The target is an acylphosphatase from Digenea. Its binding site combines an exposed loop, the start of a helix and neighboring strands, and is rich in positively charged side chains.

Target sequence: MSRLRKCDFEVFGRVQGVFFRKYASEYARKLDLVGWIKNTENNTVCGTFEGNEESVNLFKKWLTTTGSPKSRIDRCEFSSEKSIAERNFEGFVIRR

Starting binder, a 63-residue minibinder: SNLSPGQEEALLEALYKIPEPLNEEIERLERIERRSRSRRTKRRARRRIRILRRINEAIDNVF

A model of the two together, with the target as the first chain:
């Protein structure tokens, strides 16, 4: 039985105006992750995601190395990483 | 109504044409803002950056 993990994130670079949230949410849903993602006032993208450990690790790699086709990822910060007993969201949604 | 996957891909390709030059211009203006010794030049750069970012935000929110 795989462990459920939770992770908060913020991505820096050319990540707004490049449909980052659209591509991220599509991949997160494919990975059966739940949580949310939004554009910040500081020209970054942030959010939280929860799911099995393998999916969480794949999404972290995508946020660090890939992003949307026209994005440029300068760095990504992860925080509040922990094991959880159950998912705290019903899907993965784009927030404003 | 919802678009087919092929129609959505075509829309994305068209919409990408708009933000790409805006992002390039934003980065050019950010360099001007950082490097200029002129307060007026910095102020004009900041105003243009805000306008371009508002346009990009609107496009970014299509999806």
């Amino acid at each position: 039985m795989s462990r459920l993990r939770k992770c908060d994130f913020e991505v820096f670079g050319r990540v707004q105006g490049v449909f980052f949230r659209k591509y991220a949410s599509e991949y997160a849903r494919k990975l059966d992750l739940v949580g949310w993602i939004k554009n910040t006032e500081n020209n970054t993208v942030c959010g939280t995601f929860e799911g099995n450990e393998e999916s969480v690790n794949l999404f972290k790699k995508w946020l660090t190395t890939t992003g949307s086709p026209k994005s440029r990822i300068d760095r990504c910060e992860f925080s509040s990483e922990k094991s959880i007993a159950e998912r705290n969201f019903e899907g993965f949604v784009i927030r404003r | 109504s919802n678009l087919s996957p092929g129609q959505e891909e075509a829309l994305l390709e068209a919409l990408y044409k708009i933000p790409e030059p805006l992002n390039e211009e934003i980065e050019r203006l950010e360099r001007i803002e950082r490097r200029s010794r002129s307060r007026r030049t910095k102020r004009r750069a900041r105003r243009r950056i805000r306008i371009l970012r508002r346009i990009n935000e609107a496009i970014d929110n299509v999806f």

Every structure and binding effect described here is computed, not measured.

The binder's first helix rests Leu12, Leu15 and Tyr16 against target Phe19, while Asp60 on its second helix hydrogen-bonds to the backbone of the same target loop. Each mutant is made from, and compared with, the baseline, meaning the best design so far.

If N56R is introduced, the predicted verdict for binding is a large improvement. On the second helix, Asn56 only lies against target Gly17. Arginine keeps that contact and hydrogen-bonds to target Gln16 and Asn43, so its reach and multiple donors probably explain the gain. Binder Arg53 lets go of Asn43, and binder Glu57 gains a salt bridge to target Arg21. This mutant becomes the baseline.

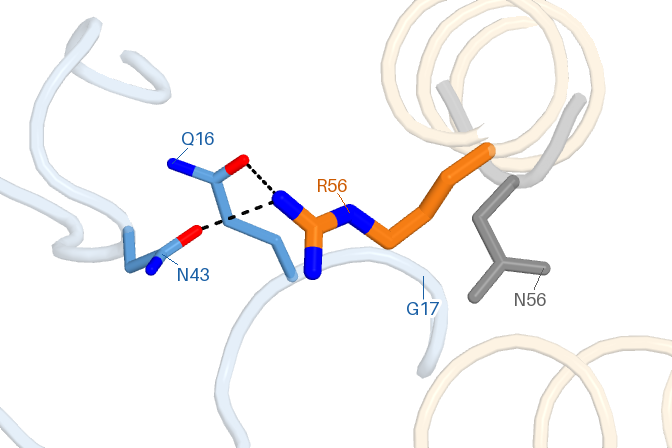
N56R near target Gln16, Gly17 and Asn43, with the old side chain gray, the new one orange and target residues blue. Dashes in these pictures mark polar contacts in a single prediction; the text goes by what most predictions agree on, which may be fewer bonds.

Should the binder carry E57Q and N61D, its predicted affinity falls. These second-helix replacements shift a negative charge along one turn. Gln57 keeps a hydrogen bond to target Asn39 but loses the bridge to Arg21, while Asp61 turns hydrogen bonds with target Arg21 and Arg96 into salt bridges. Binder Ile59 also leaves target Phe19. Neither replacement can be singled out, and both are set aside.

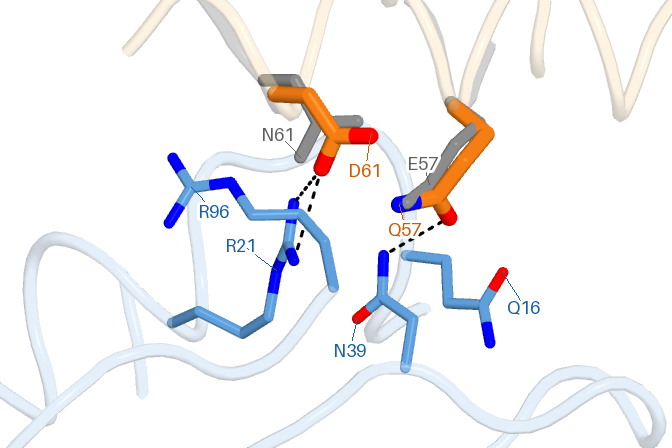
N61D and E57Q with target Gln16, Arg21, Asn39 and Arg96.

Following E20R, N23G and R53I, the binder is expected to bind far less tightly, and it cannot be placed reliably on the target. Binder Glu20 and Arg53 make only glancing contacts in the baseline, but Asn23 lies against target Arg14 and bonds to the Gln16 backbone. Glycine removes that side chain and can weaken a helix, while Arg20 brings positive charge toward target Lys70. Either could contribute.

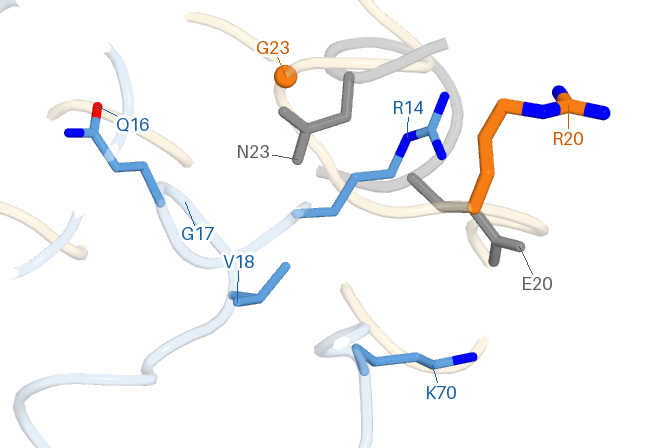
N23G and E20R with target Arg14, Gln16, Gly17, Val18 and Lys70.

With Y16Q and E57Q, the computed verdict is a large impairment. Binder Tyr16 contacts target Phe19 and Lys70, whereas glutamine retains only Phe19. Gln57 again gives up the bridge to target Arg21. Weakening both helices' contacts at once may be the problem, but their shares are unknown.

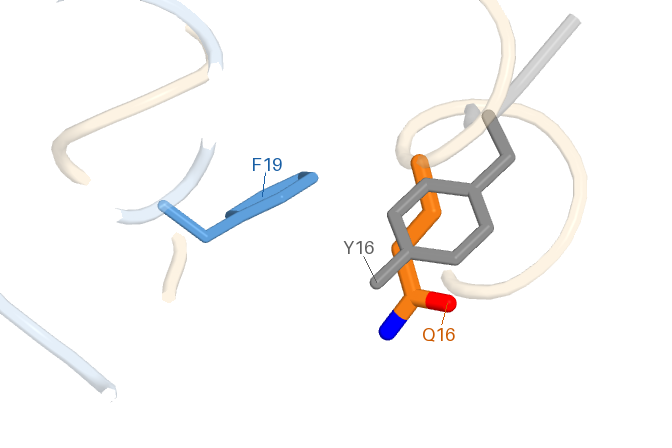
Y16Q beside target Phe19, with the old binder overlaid on the new pose.

Should the binder carry N23I, R53Y and D60E, its modelled affinity drops sharply, and no dependable complex emerges. Isoleucine cannot make Asn23's side-chain hydrogen bond. Binder Asp60 bonds to the target backbone at Gly17, Val18 and Phe19, an arrangement that the longer glutamate may not fit. Position 53 is peripheral, though none of the replacements is isolated.

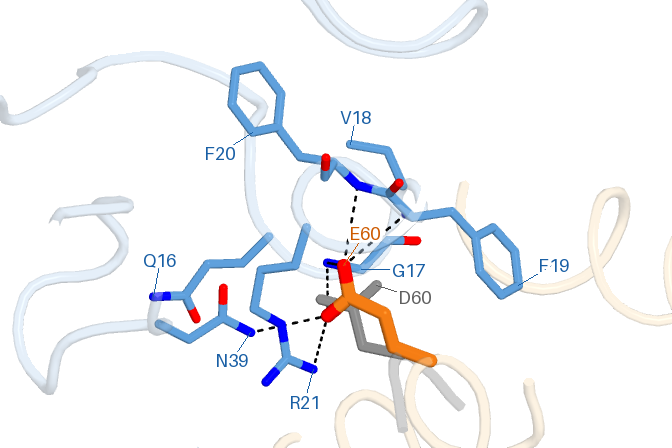
D60E at the target segment from Gln16 to Arg21, with Asn39.

Following Q7E, P19L and N61D, the binder is predicted to bind far more tightly. Binder position 7 has no lasting target contact before or after. Pro19 touches only target Gly17, whereas leucine also reaches target Phe19 and should suit a helix better. Binder Asp61 and Asp60 both gain salt bridges to target Arg21. Leucine is a plausible contributor, since N61D also appeared in a weaker mutant, but the credit belongs to the set. All three enter the baseline.

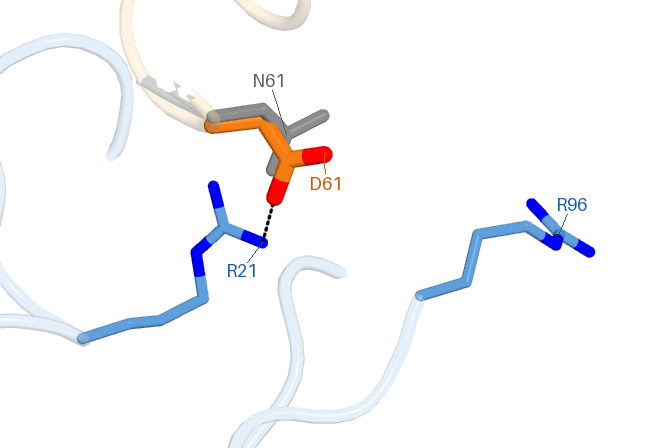
N61D with target Arg21 and Arg96.

If L12I and D61Q are introduced, the prediction is essentially no change. Binder Ile12 keeps leucine's contact with target Phe19 but not with Lys22. Binder Gln61 trades the bridge to target Arg21 for contact with Arg96. Both positions appear to have some latitude, unless the effects cancel. The baseline stays.

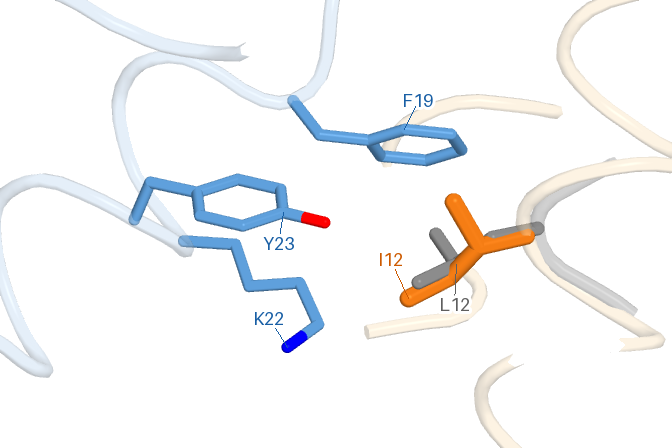
L12I with target Phe19, Lys22 and Tyr23.

Should the binder carry L15W, its predicted affinity falls steeply. Tryptophan touches target Phe19 just as leucine does, but binder Glu20 loses its salt bridge to target Lys70, and binder Asn23 its bond to the target Gln16 backbone. The bulky ring probably displaces the first helix.

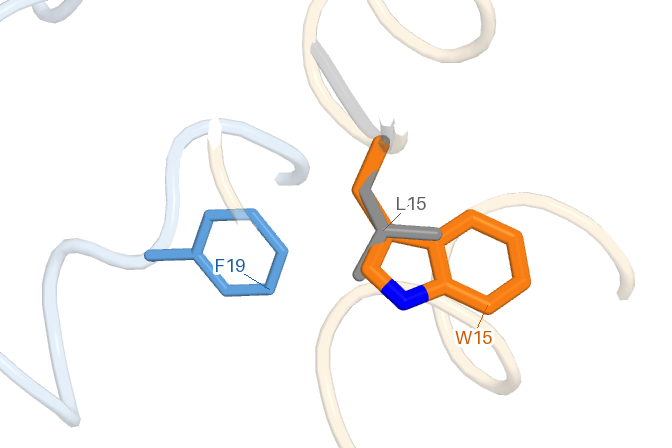
L15W beside target Phe19.

Following Y16Q alone, the binder is expected to bind about as tightly as the baseline. Glutamine loses tyrosine's contact with target Val18 but keeps Phe19 and Lys70. An aromatic ring therefore seems dispensable here, although the earlier mutant containing Y16Q had a different background and fared much worse. Tyr16 is retained.

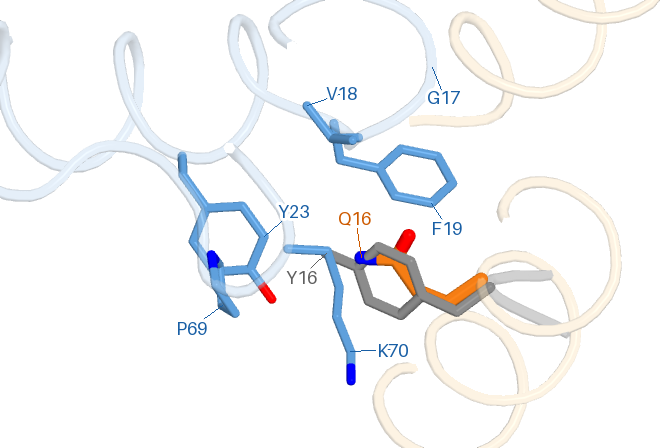
Y16Q with target Gly17, Val18, Phe19, Tyr23, Pro69 and Lys70.

With E8D, the computed verdict is impairment. Early in the first helix, Glu8 forms a salt bridge with target Lys22, despite the like-charged target Glu26 nearby. Aspartate has the same charge but only grazes the lysine, apparently because it is one carbon too short.

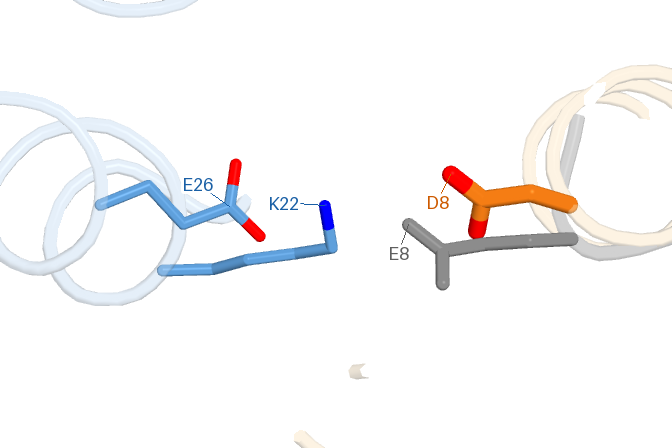
E8D with target Lys22 and Glu26.

Should the binder carry E30H, its modelled affinity holds roughly steady. Binder Glu30 just brushes target Asn43, and histidine hydrogen-bonds to it. Binder Arg53 also gains a bond to the target Thr40 backbone. Such exposed bonds may do little more than replace bonds to water, and the replacement is not kept.

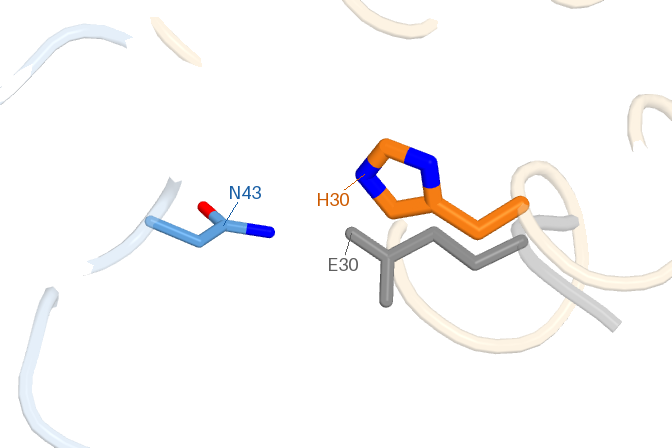
E30H beside target Asn43.

Following R56I, the binder is predicted to bind less tightly. Isoleucine still touches target Gly17 but cannot form arginine's hydrogen bonds to target Gln16 and Asn43. New contacts elsewhere, including binder Tyr16 with target Pro69, do not compensate. As with N56R, the inference is that this position benefits from a long hydrogen-bond donor.

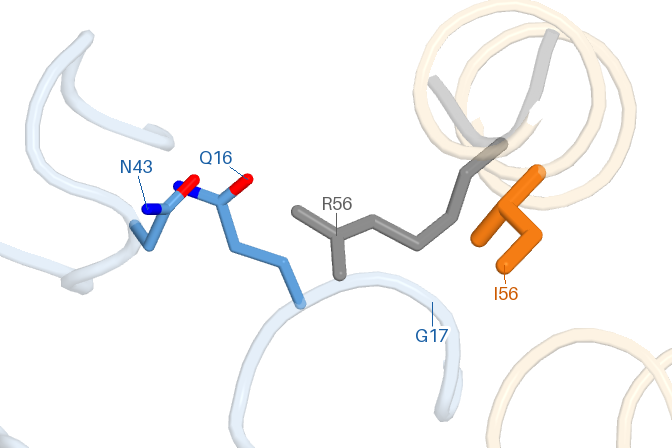
R56I with target Gln16, Gly17 and Asn43.

If E13R and E57Q are introduced, the predicted verdict is improvement. Binder position 13 makes no persistent target contact either way. Gln57 keeps the bond to target Asn39 and loses the bridge to Arg21, while the backbone of binder Phe63 gains a bond to target Arg96. These contacts do not clearly explain the gain. E57Q appeared in two weaker mutants, so its effect may depend on context, such as binder Asp60 and Asp61 already pairing with Arg21. Both replacements join the baseline.

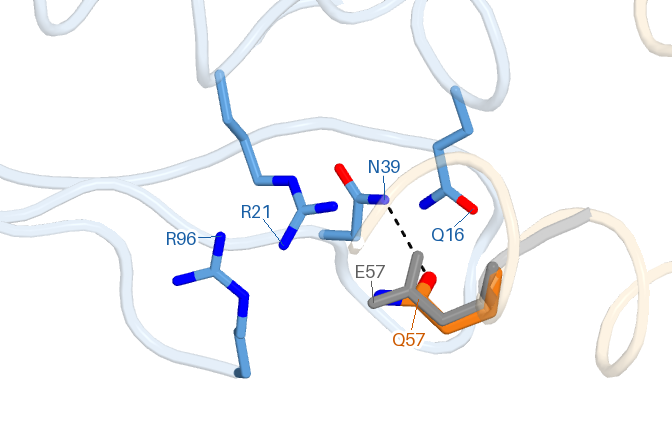
E57Q with target Gln16, Arg21, Asn39 and Arg96.

Should the binder carry Y16W, its expected affinity falls. Tryptophan still contacts target Val18 and Lys70, but loses tyrosine's contact with Phe19 and its hydrogen bond to the Val18 backbone. Binder Asn23 loses contacts too. Since glutamine can be tolerated here, excess bulk is a likelier cause than the missing hydroxyl.

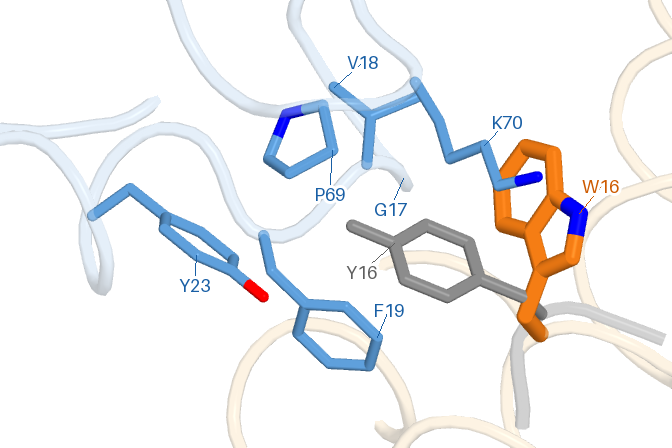
Y16W with target Gly17, Val18, Phe19, Tyr23, Pro69 and Lys70.

Following N23K, E27D and E30Q, the binder is predicted to bind far less tightly, with no trustworthy placement on the target. Binder Asn23 bonds to the target backbone at Gln16 and Gly17, and binder Glu27 pairs with target Arg14. Lysine would put a like charge beside that arginine, and aspartate may fall short of it. Binder Glu30 is marginal to begin with. The causes cannot be separated.

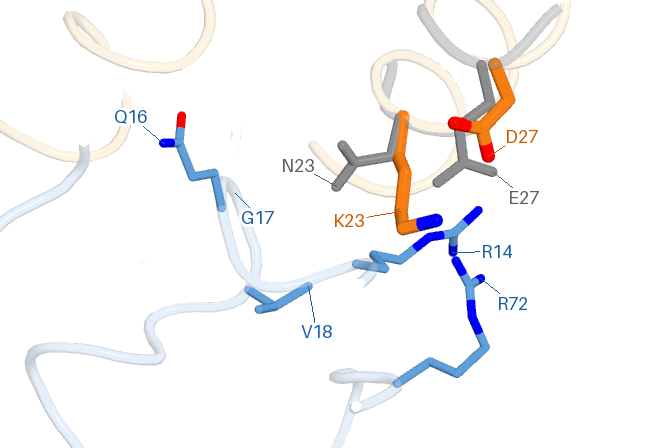
N23K and E27D overlaid on the earlier design's pose, with target Arg14, Gln16, Gly17, Val18 and Arg72.

With D60T, the computed verdict is impairment. Binder Asp60 bonds to the target backbone at Gly17 and Phe19, bonds to Asn39 and forms a salt bridge with Arg21. Threonine touches the loop and hydrogen-bonds to Arg21, but the rest of that network disappears. In acylphosphatases this loop cradles phosphate, which suggests why a carboxylate suits it.

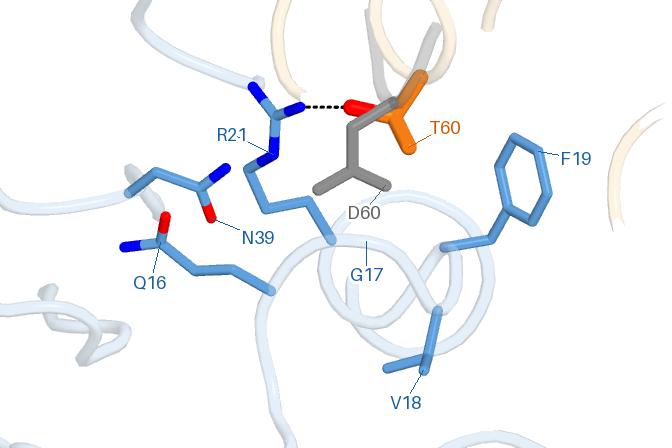
D60T with target Gln16, Gly17, Val18, Phe19, Arg21 and Asn39.

The best design overall carries Q7E, E13R, P19L, N56R, E57Q and N61D. It is predicted to bind far better than the starting binder, through a confidently modelled interface.

Final sequence: SNLSPGEEEALLRALYKILEPLNEEIERLERIERRSRSRRTKRRARRRIRILRRIRQAIDDVF

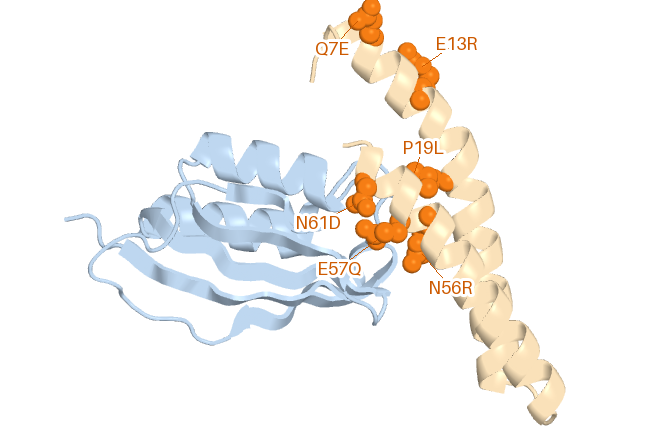
The final complex, with the target pale blue, the binder pale orange and side chains that differ from the start as orange spheres.

The predictions favor a binder that surrounds target Phe19 with nonpolar side chains while satisfying the polar groups of its loop. Binder Leu12, Leu15, Tyr16, Leu19 and Phe63 supply the cover, and tryptophan is best avoided at 15 and 16. The polar anchors with the clearest support are aspartate at 60, facing the target loop backbone and Arg21, and arginine at 56, reaching target Gln16 and Asn43. Asn23 also seems worth keeping, although it is only ever replaced alongside other residues.

Around this core, the predictions favor glutamate over aspartate at binder position 8, for reach to target Lys22. Acids at binder positions 20, 27 and 61 complement target Lys70, Arg14 and Arg21, though their individual value is unproven. Extra bulk or an extra hydrogen bond at the rim brings no predicted benefit in itself.